User: Which surface of the co-chaperone DjlA N-terminal domain-containing protein from Erysipelotrichaceae does this nanobody cover?

Target: MDDQEKRAYAEAILYAANRETGVSSSEFDYFEDFCRKQQMSGEEMREISAEITEGSRTLSEILCSIQNPESQRRLLYDLACMCDTDAGISETELQFLNEVSQMLKIDERTSKEIIRIAQALTMLERQRDRLISGEE

Nanobody: QVQLAETGGGLVQPGGARTLSCAASESDVAILRAGWYRQAPGKPRELVAEIGFLGVTTYGDSLKGRFTISRDNAANTVNLQMNNLAPEDTALYYCNADVWSVSGNDDYWGQGTQVTVSS

A model of the two together, with the target as the first chain:
Amino acid sequence: MDDQEKRAYAEAILYAANRETGVSSSEFDYFEDFCRKQQMSGEEMREISAEITEGSRTLSEILCSIQNPESQRRLLYDLACMCDTDAGISETELQFLNEVSQMLKIDERTSKEIIRIAQALTMLERQRDRLISGEE
Amino acid sequence: QVQLAETGGGLVQPGGARTLSCAASESDVAILRAGWYRQAPGKPRELVAEIGFLGVTTYGDSLKGRFTISRDNAANTVNLQMNNLAPEDTALYYCNADVWSVSGNDDYWGQGTQVTVSS
Repeated sequence: MDDQEKRAYAEAILYAANRETGVSSSEFDYFEDFCRKQQMSGEEMREISAEITEGSRTLSEILCSIQNPESQRRLLYDLACMCDTDAGISETELQFLNEVSQMLKIDERTSKEIIRIAQALTMLERQRDRLISGEE
Repeated sequence: QVQLAETGGGLVQPGGARTLSCAASESDVAILRAGWYRQAPGKPRELVAEIGFLGVTTYGDSLKGRFTISRDNAANTVNLQMNNLAPEDTALYYCNADVWSVSGNDDYWGQGTQVTVSS
């Protein structure tokens, strides 16, 4: 993933986390972890935060900078994981994911499979964590 | 190591105003969640205001409206505007922040800046 694509990817993650009533701690963890894995600077994080809070880039403009098909599919997967809570993915979140998929030009069958897989994996991860911690 | 530097304290008359500023010492880090806390003599430390990375704010009881927390991500600072100050606002004010870096997140406290509202 080149630098322009990394930046746009981080912008997309933070855009998604910010689109409703505030950012949950788990959604923000996705943004932090991505920035760290990509070795982005704190200065870049601050610039991205300013862009998202000011609304200076649209979702379409952000997604246009992600041209690698693997990156596009991975982004949809990551966004689906972010949206998937214990209560599942809400109707409004699903509409957002479908909008993203259309902007990324991912075919409907592939999009549905990516979202389904994201839901299944996050559910299994929660089960694993509950068993290890001893919670019900 | 990152340090949080508080500025803006001092003596103020009742009804007056002050702006406190908290700055991170390193340019390659980002202040994530940050807050201002205060401690008056003989009292426990209490939350004044808190602000998230994208600007969502939380205020201590009865302080909303008089006090406003804000952030400047370009300057990597978190500011507290205090209006209509009263003697009960006299305290040592501390900045606390989670700071992100490539190597990991750490929680920091500033040394504190004194605000004294004269009687």

Expert: It covers a mostly helical face, with nonpolar target residues such as Leu14, Phe28 and Met45 alongside charged Glu32, Arg36 and Arg46. Numbering is sequential along each chain, without an antibody scheme. All structures are modelled, and binding effects are predicted by scoring them, not measured.

User: What about swapping the binder's leucine 32 to lysine and tryptophan 100 to tyrosine?

Expert: Leu32, in CDR1, touches target Phe28; Trp100, in CDR3, lies against target residues including Cys35, Arg36 and Met45. The variant ranks better and becomes the template for further swaps. Lys32 keeps Phe28 and adds a salt bridge to target Glu32, while Tyr100 hydrogen-bonds to the target backbone at Arg36 and Met40. Either swap could be responsible.

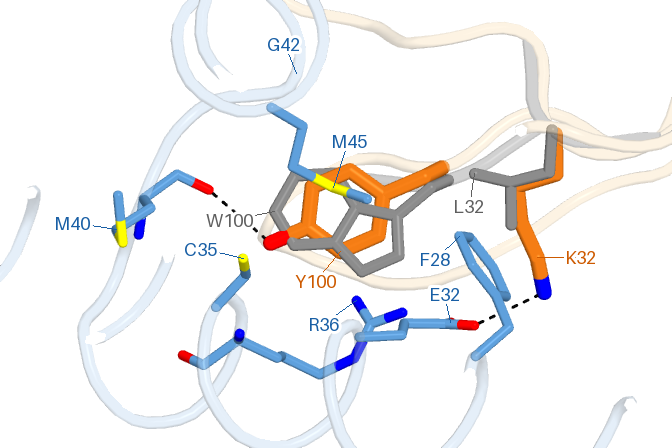
Leucine 32 to lysine and tryptophan 100 to tyrosine (old gray, new orange), near target Phe28, Glu32 and Arg36 (blue). In every panel, a dashed line is a polar contact in that particular model; only those that persist from model to model count as bonds in the text.

User: Phenylalanine 53 to glutamate, leucine 54 to isoleucine, serine 101 to tryptophan and asparagine 105 to serine?

Expert: In CDR2, Phe53 packs against target Phe28, Met45 and Ser49, and Leu54 against target Leu14, Asn18, Val23 and Thr53. Ser101's backbone hydrogen-bonds to target Arg36, and Asn105 to target Glu32 and Arg36. This ranks far worse, with no reliable placement. Charge in a nonpolar patch may contribute.

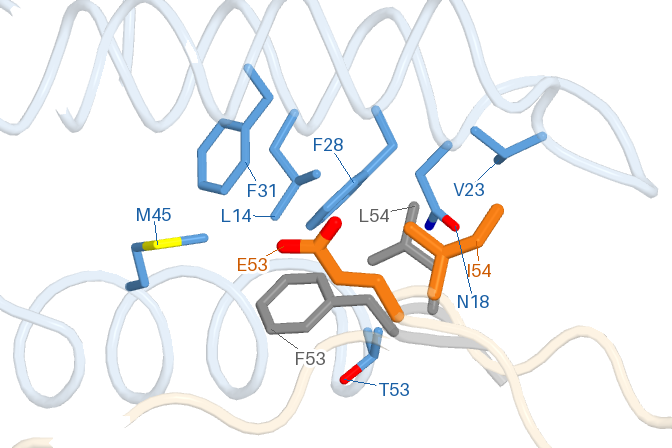
Phenylalanine 53 to glutamate and leucine 54 to isoleucine, overlaid on the template near target Leu14 and Phe28.

User: Aspartate 28 to leucine, phenylalanine 53 to isoleucine, tyrosine 100 to tryptophan and valine 102 to threonine?

Expert: Besides the Phe53 and Tyr100 contacts, this involves Asp28's backbone bond to target Gly42 and Val102's hold on target Arg36 and Gln39. It is predicted to be very damaging, and its pose is uncertain. Tryptophan fits the starting design, so I suspect losing Phe53 more.

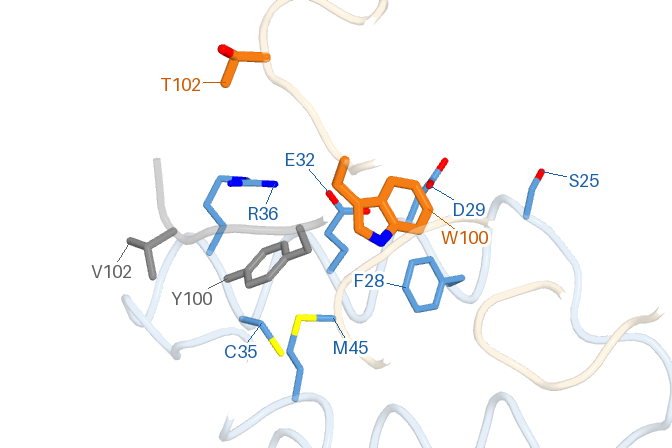
Tyrosine 100 to tryptophan and valine 102 to threonine, overlaid on the template near target Glu32 and Arg36.

User: Lysine 32 to isoleucine with tyrosine 100 to tryptophan?

Expert: Lys32 pairs with target Glu32, and Tyr100 bonds to the target backbone. The swaps are predicted to be tolerated, ranking about level, so the template stays. Ile32 touches target Phe28, Trp100 packs broadly, and Phe53 regains a backbone bond to target Ser49. Packing may offset the lost polar bonds, though the contacts don't explain why the similar starting design ranks lower.

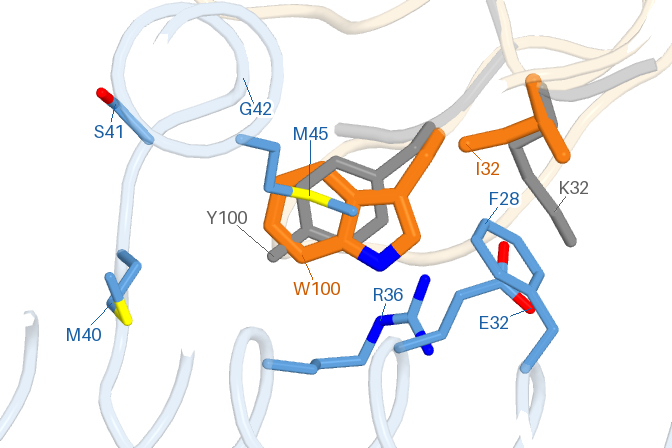
Lysine 32 to isoleucine and tyrosine 100 to tryptophan, beside target Phe28, Glu32 and Met45.

User: Phenylalanine 53 to valine and serine 101 to valine?

Expert: Phe53 rests on target Phe28 and Met45; Ser101 bonds to target Arg36. The variant is far inferior by the score and has no dependable pose. Valine may be too short to replace the ring.

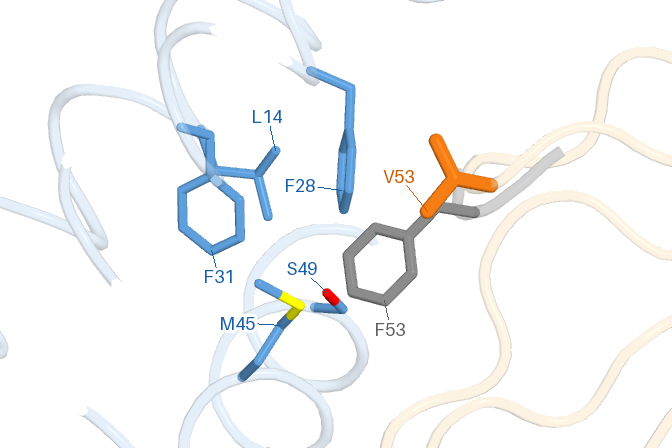
Phenylalanine 53 to valine, near target Phe28 and Met45.

User: Phenylalanine 53 to leucine and leucine 54 to tyrosine?

Expert: The original pair spans the target's nonpolar patch. This ranks worse. Leu53 loses target Met45, and Tyr54 touches target Val23 and Phe28, abandoning Leu14, Asn18 and Thr53. Shape seems to matter alongside hydrophobicity.

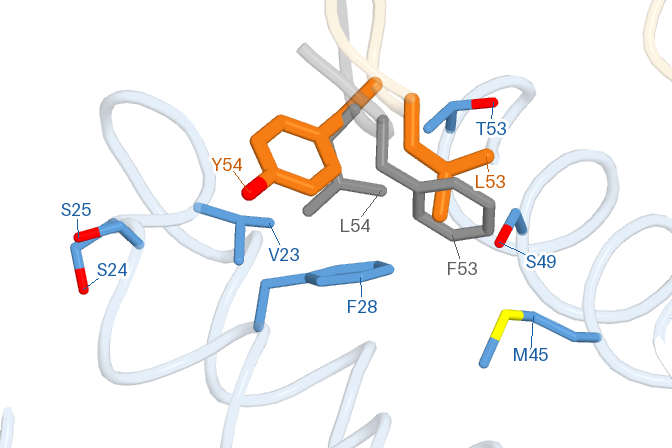
Phenylalanine 53 to leucine and leucine 54 to tyrosine, by target Val23 and Phe28.

User: Valine 29 to aspartate, leucine 54 to valine, serine 103 to glutamate and glycine 104 to tyrosine?

Expert: Val29's backbone bonds to target Arg46, Leu54 reaches target Leu14, Ser103 has no steady partner, and Gly104 grazes target Arg36. The variant ranks much worse and cannot be placed confidently. Shortening Leu54 is one possible cause.

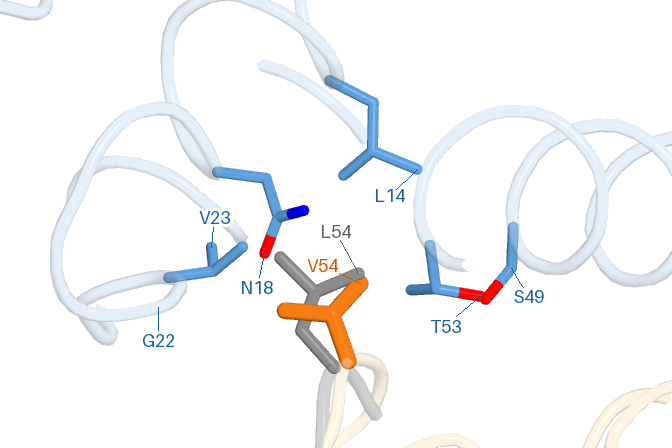
Leucine 54 to valine, among target Leu14, Asn18 and Val23.

User: Alanine 30 to serine, tyrosine 100 to glutamine, valine 102 to asparagine and serine 103 to glutamate?

Expert: Ala30 sits against target Gly42 and Arg46, Tyr100 against target Met45, and Val102 against target Gln39; Ser103 is free. These swaps are predicted to be severely damaging, leaving the pose unresolved. Polar replacements may sacrifice packing.

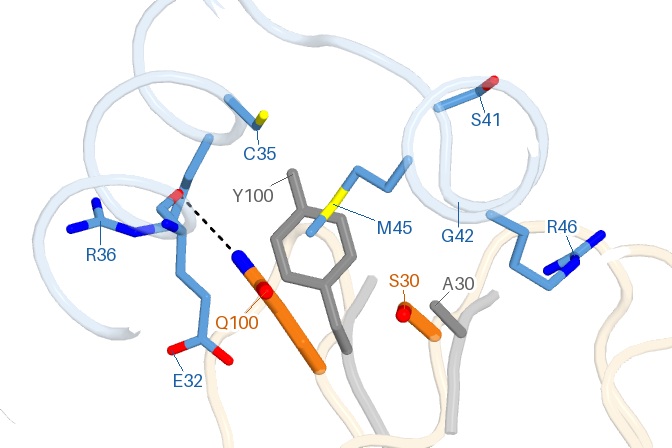
Alanine 30 to serine and tyrosine 100 to glutamine, near target Arg36, Gly42 and Arg46.

User: Tyrosine 100 to leucine and serine 103 to tryptophan?

Expert: Only Tyr100 steadily engages the target, through packing and hydrogen bonds. The result is far inferior by the score, without a trustworthy pose. Leucine lacks both ring and hydroxyl, although tryptophan's bulk could also interfere.

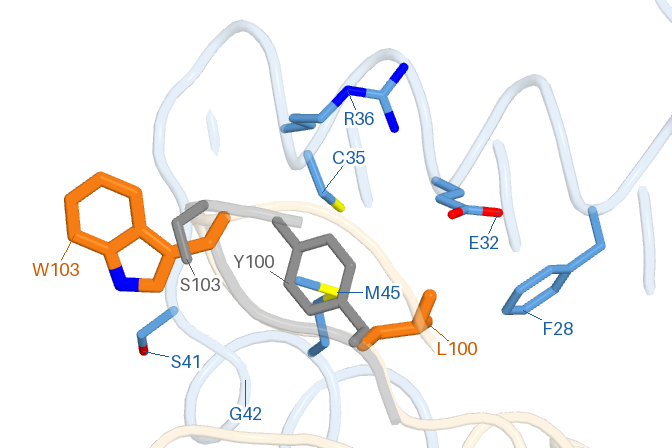
Tyrosine 100 to leucine and serine 103 to tryptophan, near target Glu32 and Arg36.

User: Arginine 33 to glutamate, threonine 58 to serine, serine 101 to aspartate and aspartate 106 to glycine?

Expert: Of these, only Ser101 has a steady contact, its backbone bond to target Arg36. The set is predicted to be advantageous and joins the template. Asp101 keeps that bond and no contacts are added, so they don't explain the gain. Negative charge near Arg36 might help, but no swap is isolated.

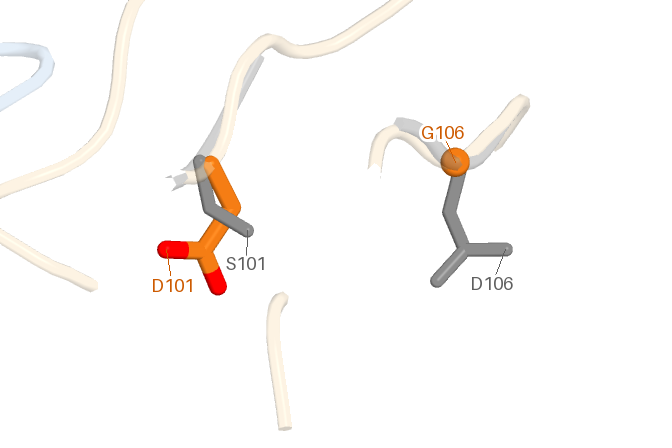
The binder's serine 101 to aspartate and aspartate 106 to glycine.

User: Alanine 30 to glutamine, phenylalanine 53 to valine, leucine 54 to methionine and valine 102 to serine?

Expert: Ala30 touches target Arg46, the CDR2 pair covers the nonpolar patch, and Val102 bonds to target Arg36. This ranks far worse. Gln30 gains a hydrogen bond to Arg46, but Ser102 loses the Arg36 bond, and Val53 and Met54 together reach only target Phe28 and Val23. Lost packing probably outweighs the gain.

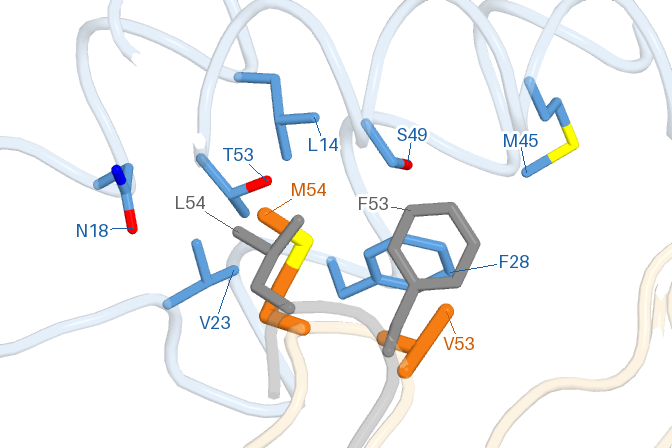
Phenylalanine 53 to valine and leucine 54 to methionine, by target Val23 and Phe28.

User: Tyrosine 100 to leucine with serine 103 to glutamine?

Expert: Tyr100 packs against target Arg36, which Ser103 now brushes. The pair is predicted to be highly damaging, with no settled pose. Leucine's poor showing with different partners points toward the missing tyrosine.

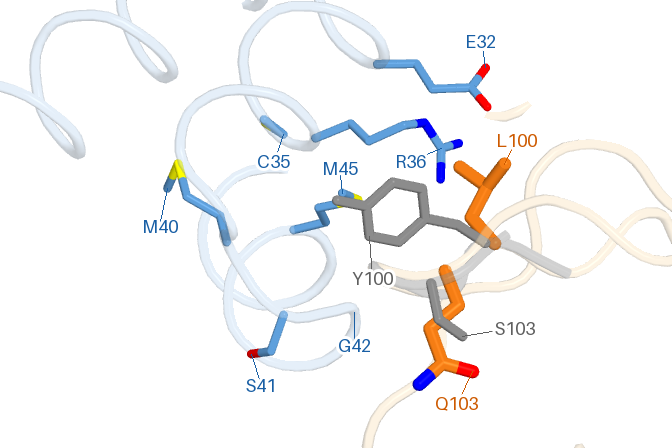
Tyrosine 100 to leucine and serine 103 to glutamine, near target Arg36 and Met40.

User: Leucine 54 to tyrosine and tyrosine 100 to asparagine?

Expert: Leu54 meets target Leu14 and Val23; Tyr100 meets target Gly42 and Met45. The variant ranks much worse, its placement unclear. Both packing sites are probably disturbed.

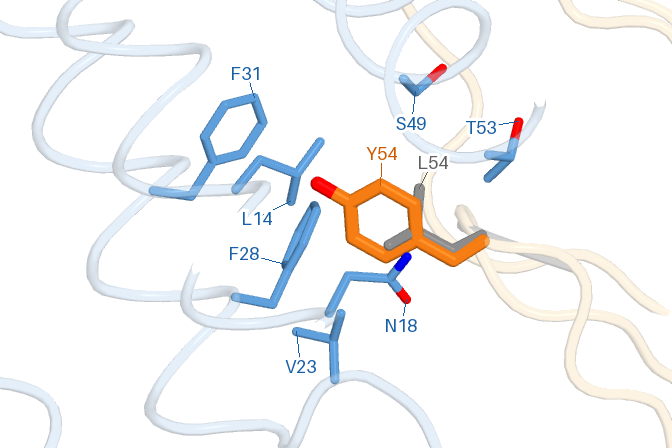
Leucine 54 to tyrosine, overlaid on the template near target Leu14 and Val23.

User: Aspartate 28 to glutamate, lysine 32 to arginine, tyrosine 100 to histidine and aspartate 101 to valine?

Expert: The current residues bond to target Gly42, Glu32, Met40 and Arg36, respectively. By the score, this is greatly inferior, and no convincing pose emerges. Histidine may not match tyrosine's reach, though any of the swaps could contribute.

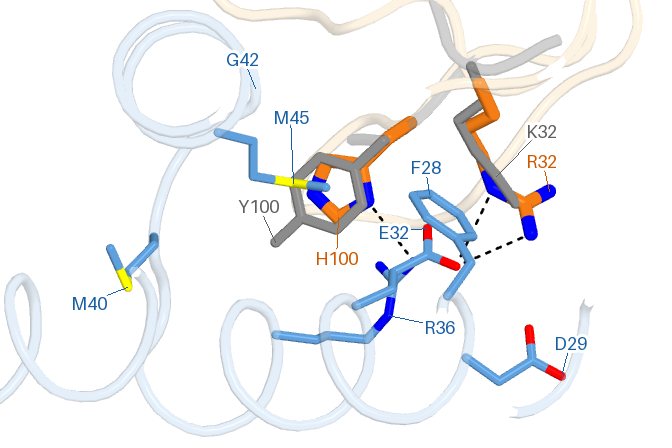
Lysine 32 to arginine and tyrosine 100 to histidine, beside target Glu32 and Arg36.

User: Alanine 30 to threonine and aspartate 101 to phenylalanine?

Expert: Ala30 nestles against target Gly42 and Arg46; Asp101's backbone bonds to target Arg36. The variant ranks worse. Thr30 adds target Met45, Phe101 keeps the bond, and binder Gly104 gains one to Arg36, so contacts don't explain the decline. Crowding or lost charge might.

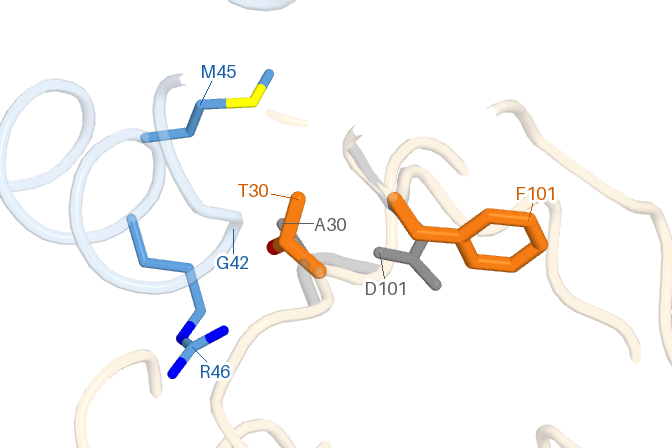
Alanine 30 to threonine and aspartate 101 to phenylalanine, with target Gly42, Met45 and Arg46.

User: Aspartate 28 to threonine, phenylalanine 53 to tyrosine, leucine 54 to tyrosine and asparagine 105 to glycine?

Expert: Asp28 bonds to target Gly42, the CDR2 pair fills the nonpolar patch, and Asn105 bonds to target Glu32 and Arg36. The combination is predicted to be damaging. Thr28 keeps its backbone bond, and Tyr53 hydrogen-bonds to target Ser49 but loses Met45. Tyr54 gives up target Asn18 and Thr53, and Gly105 has no steady contact. These losses likely add up.

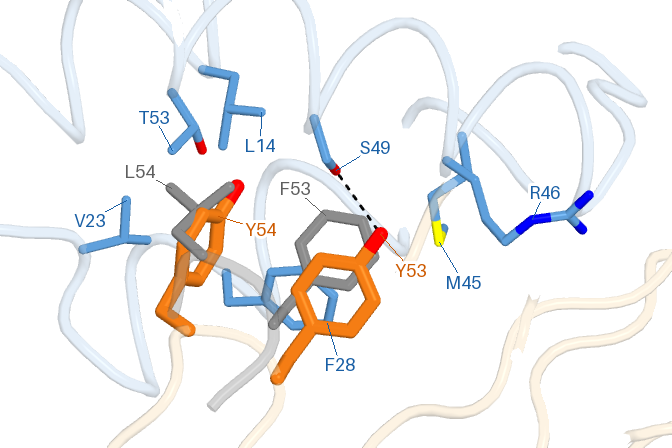
Phenylalanine 53 to tyrosine and leucine 54 to tyrosine, near target Phe28 and Ser49.

User: Which design ranks best, and what does this target want?

Expert: The best is the current template: QVQLAETGGGLVQPGGARTLSCAASESDVAIKEAGWYRQAPGKPRELVAEIGFLGVTSYGDSLKGRFTISRDNAANTVNLQMNNLAPEDTALYYCNADVYDVSGNGDYWGQGTQVTVSS

It ranks far better than the start and carries Lys32, Glu33, Ser58, Tyr100, Asp101 and Gly106. Its modelled interface is moderately confident.

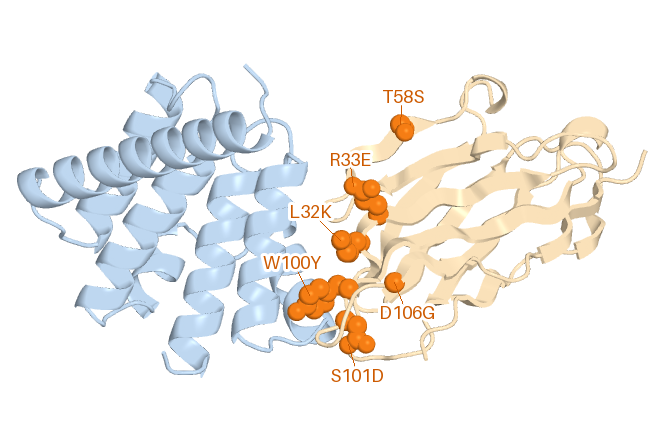
The final complex, target pale blue and binder pale orange, with changed side chains as orange spheres.

The predictions favor binder Phe53 and Leu54 on the target's nonpolar patch, and a large aromatic at binder position 100: tyrosine alongside Lys32, or tryptophan alongside Ile32. They favor keeping a small Ala30, CDR1's backbone bonds to target Gly42 and Arg46, and the bonds from binder Asp101, Val102 and Asn105 to target Arg36. They disfavor reshaping the CDR2 pair or shrinking residue 100, though all this evidence comes from combined swaps.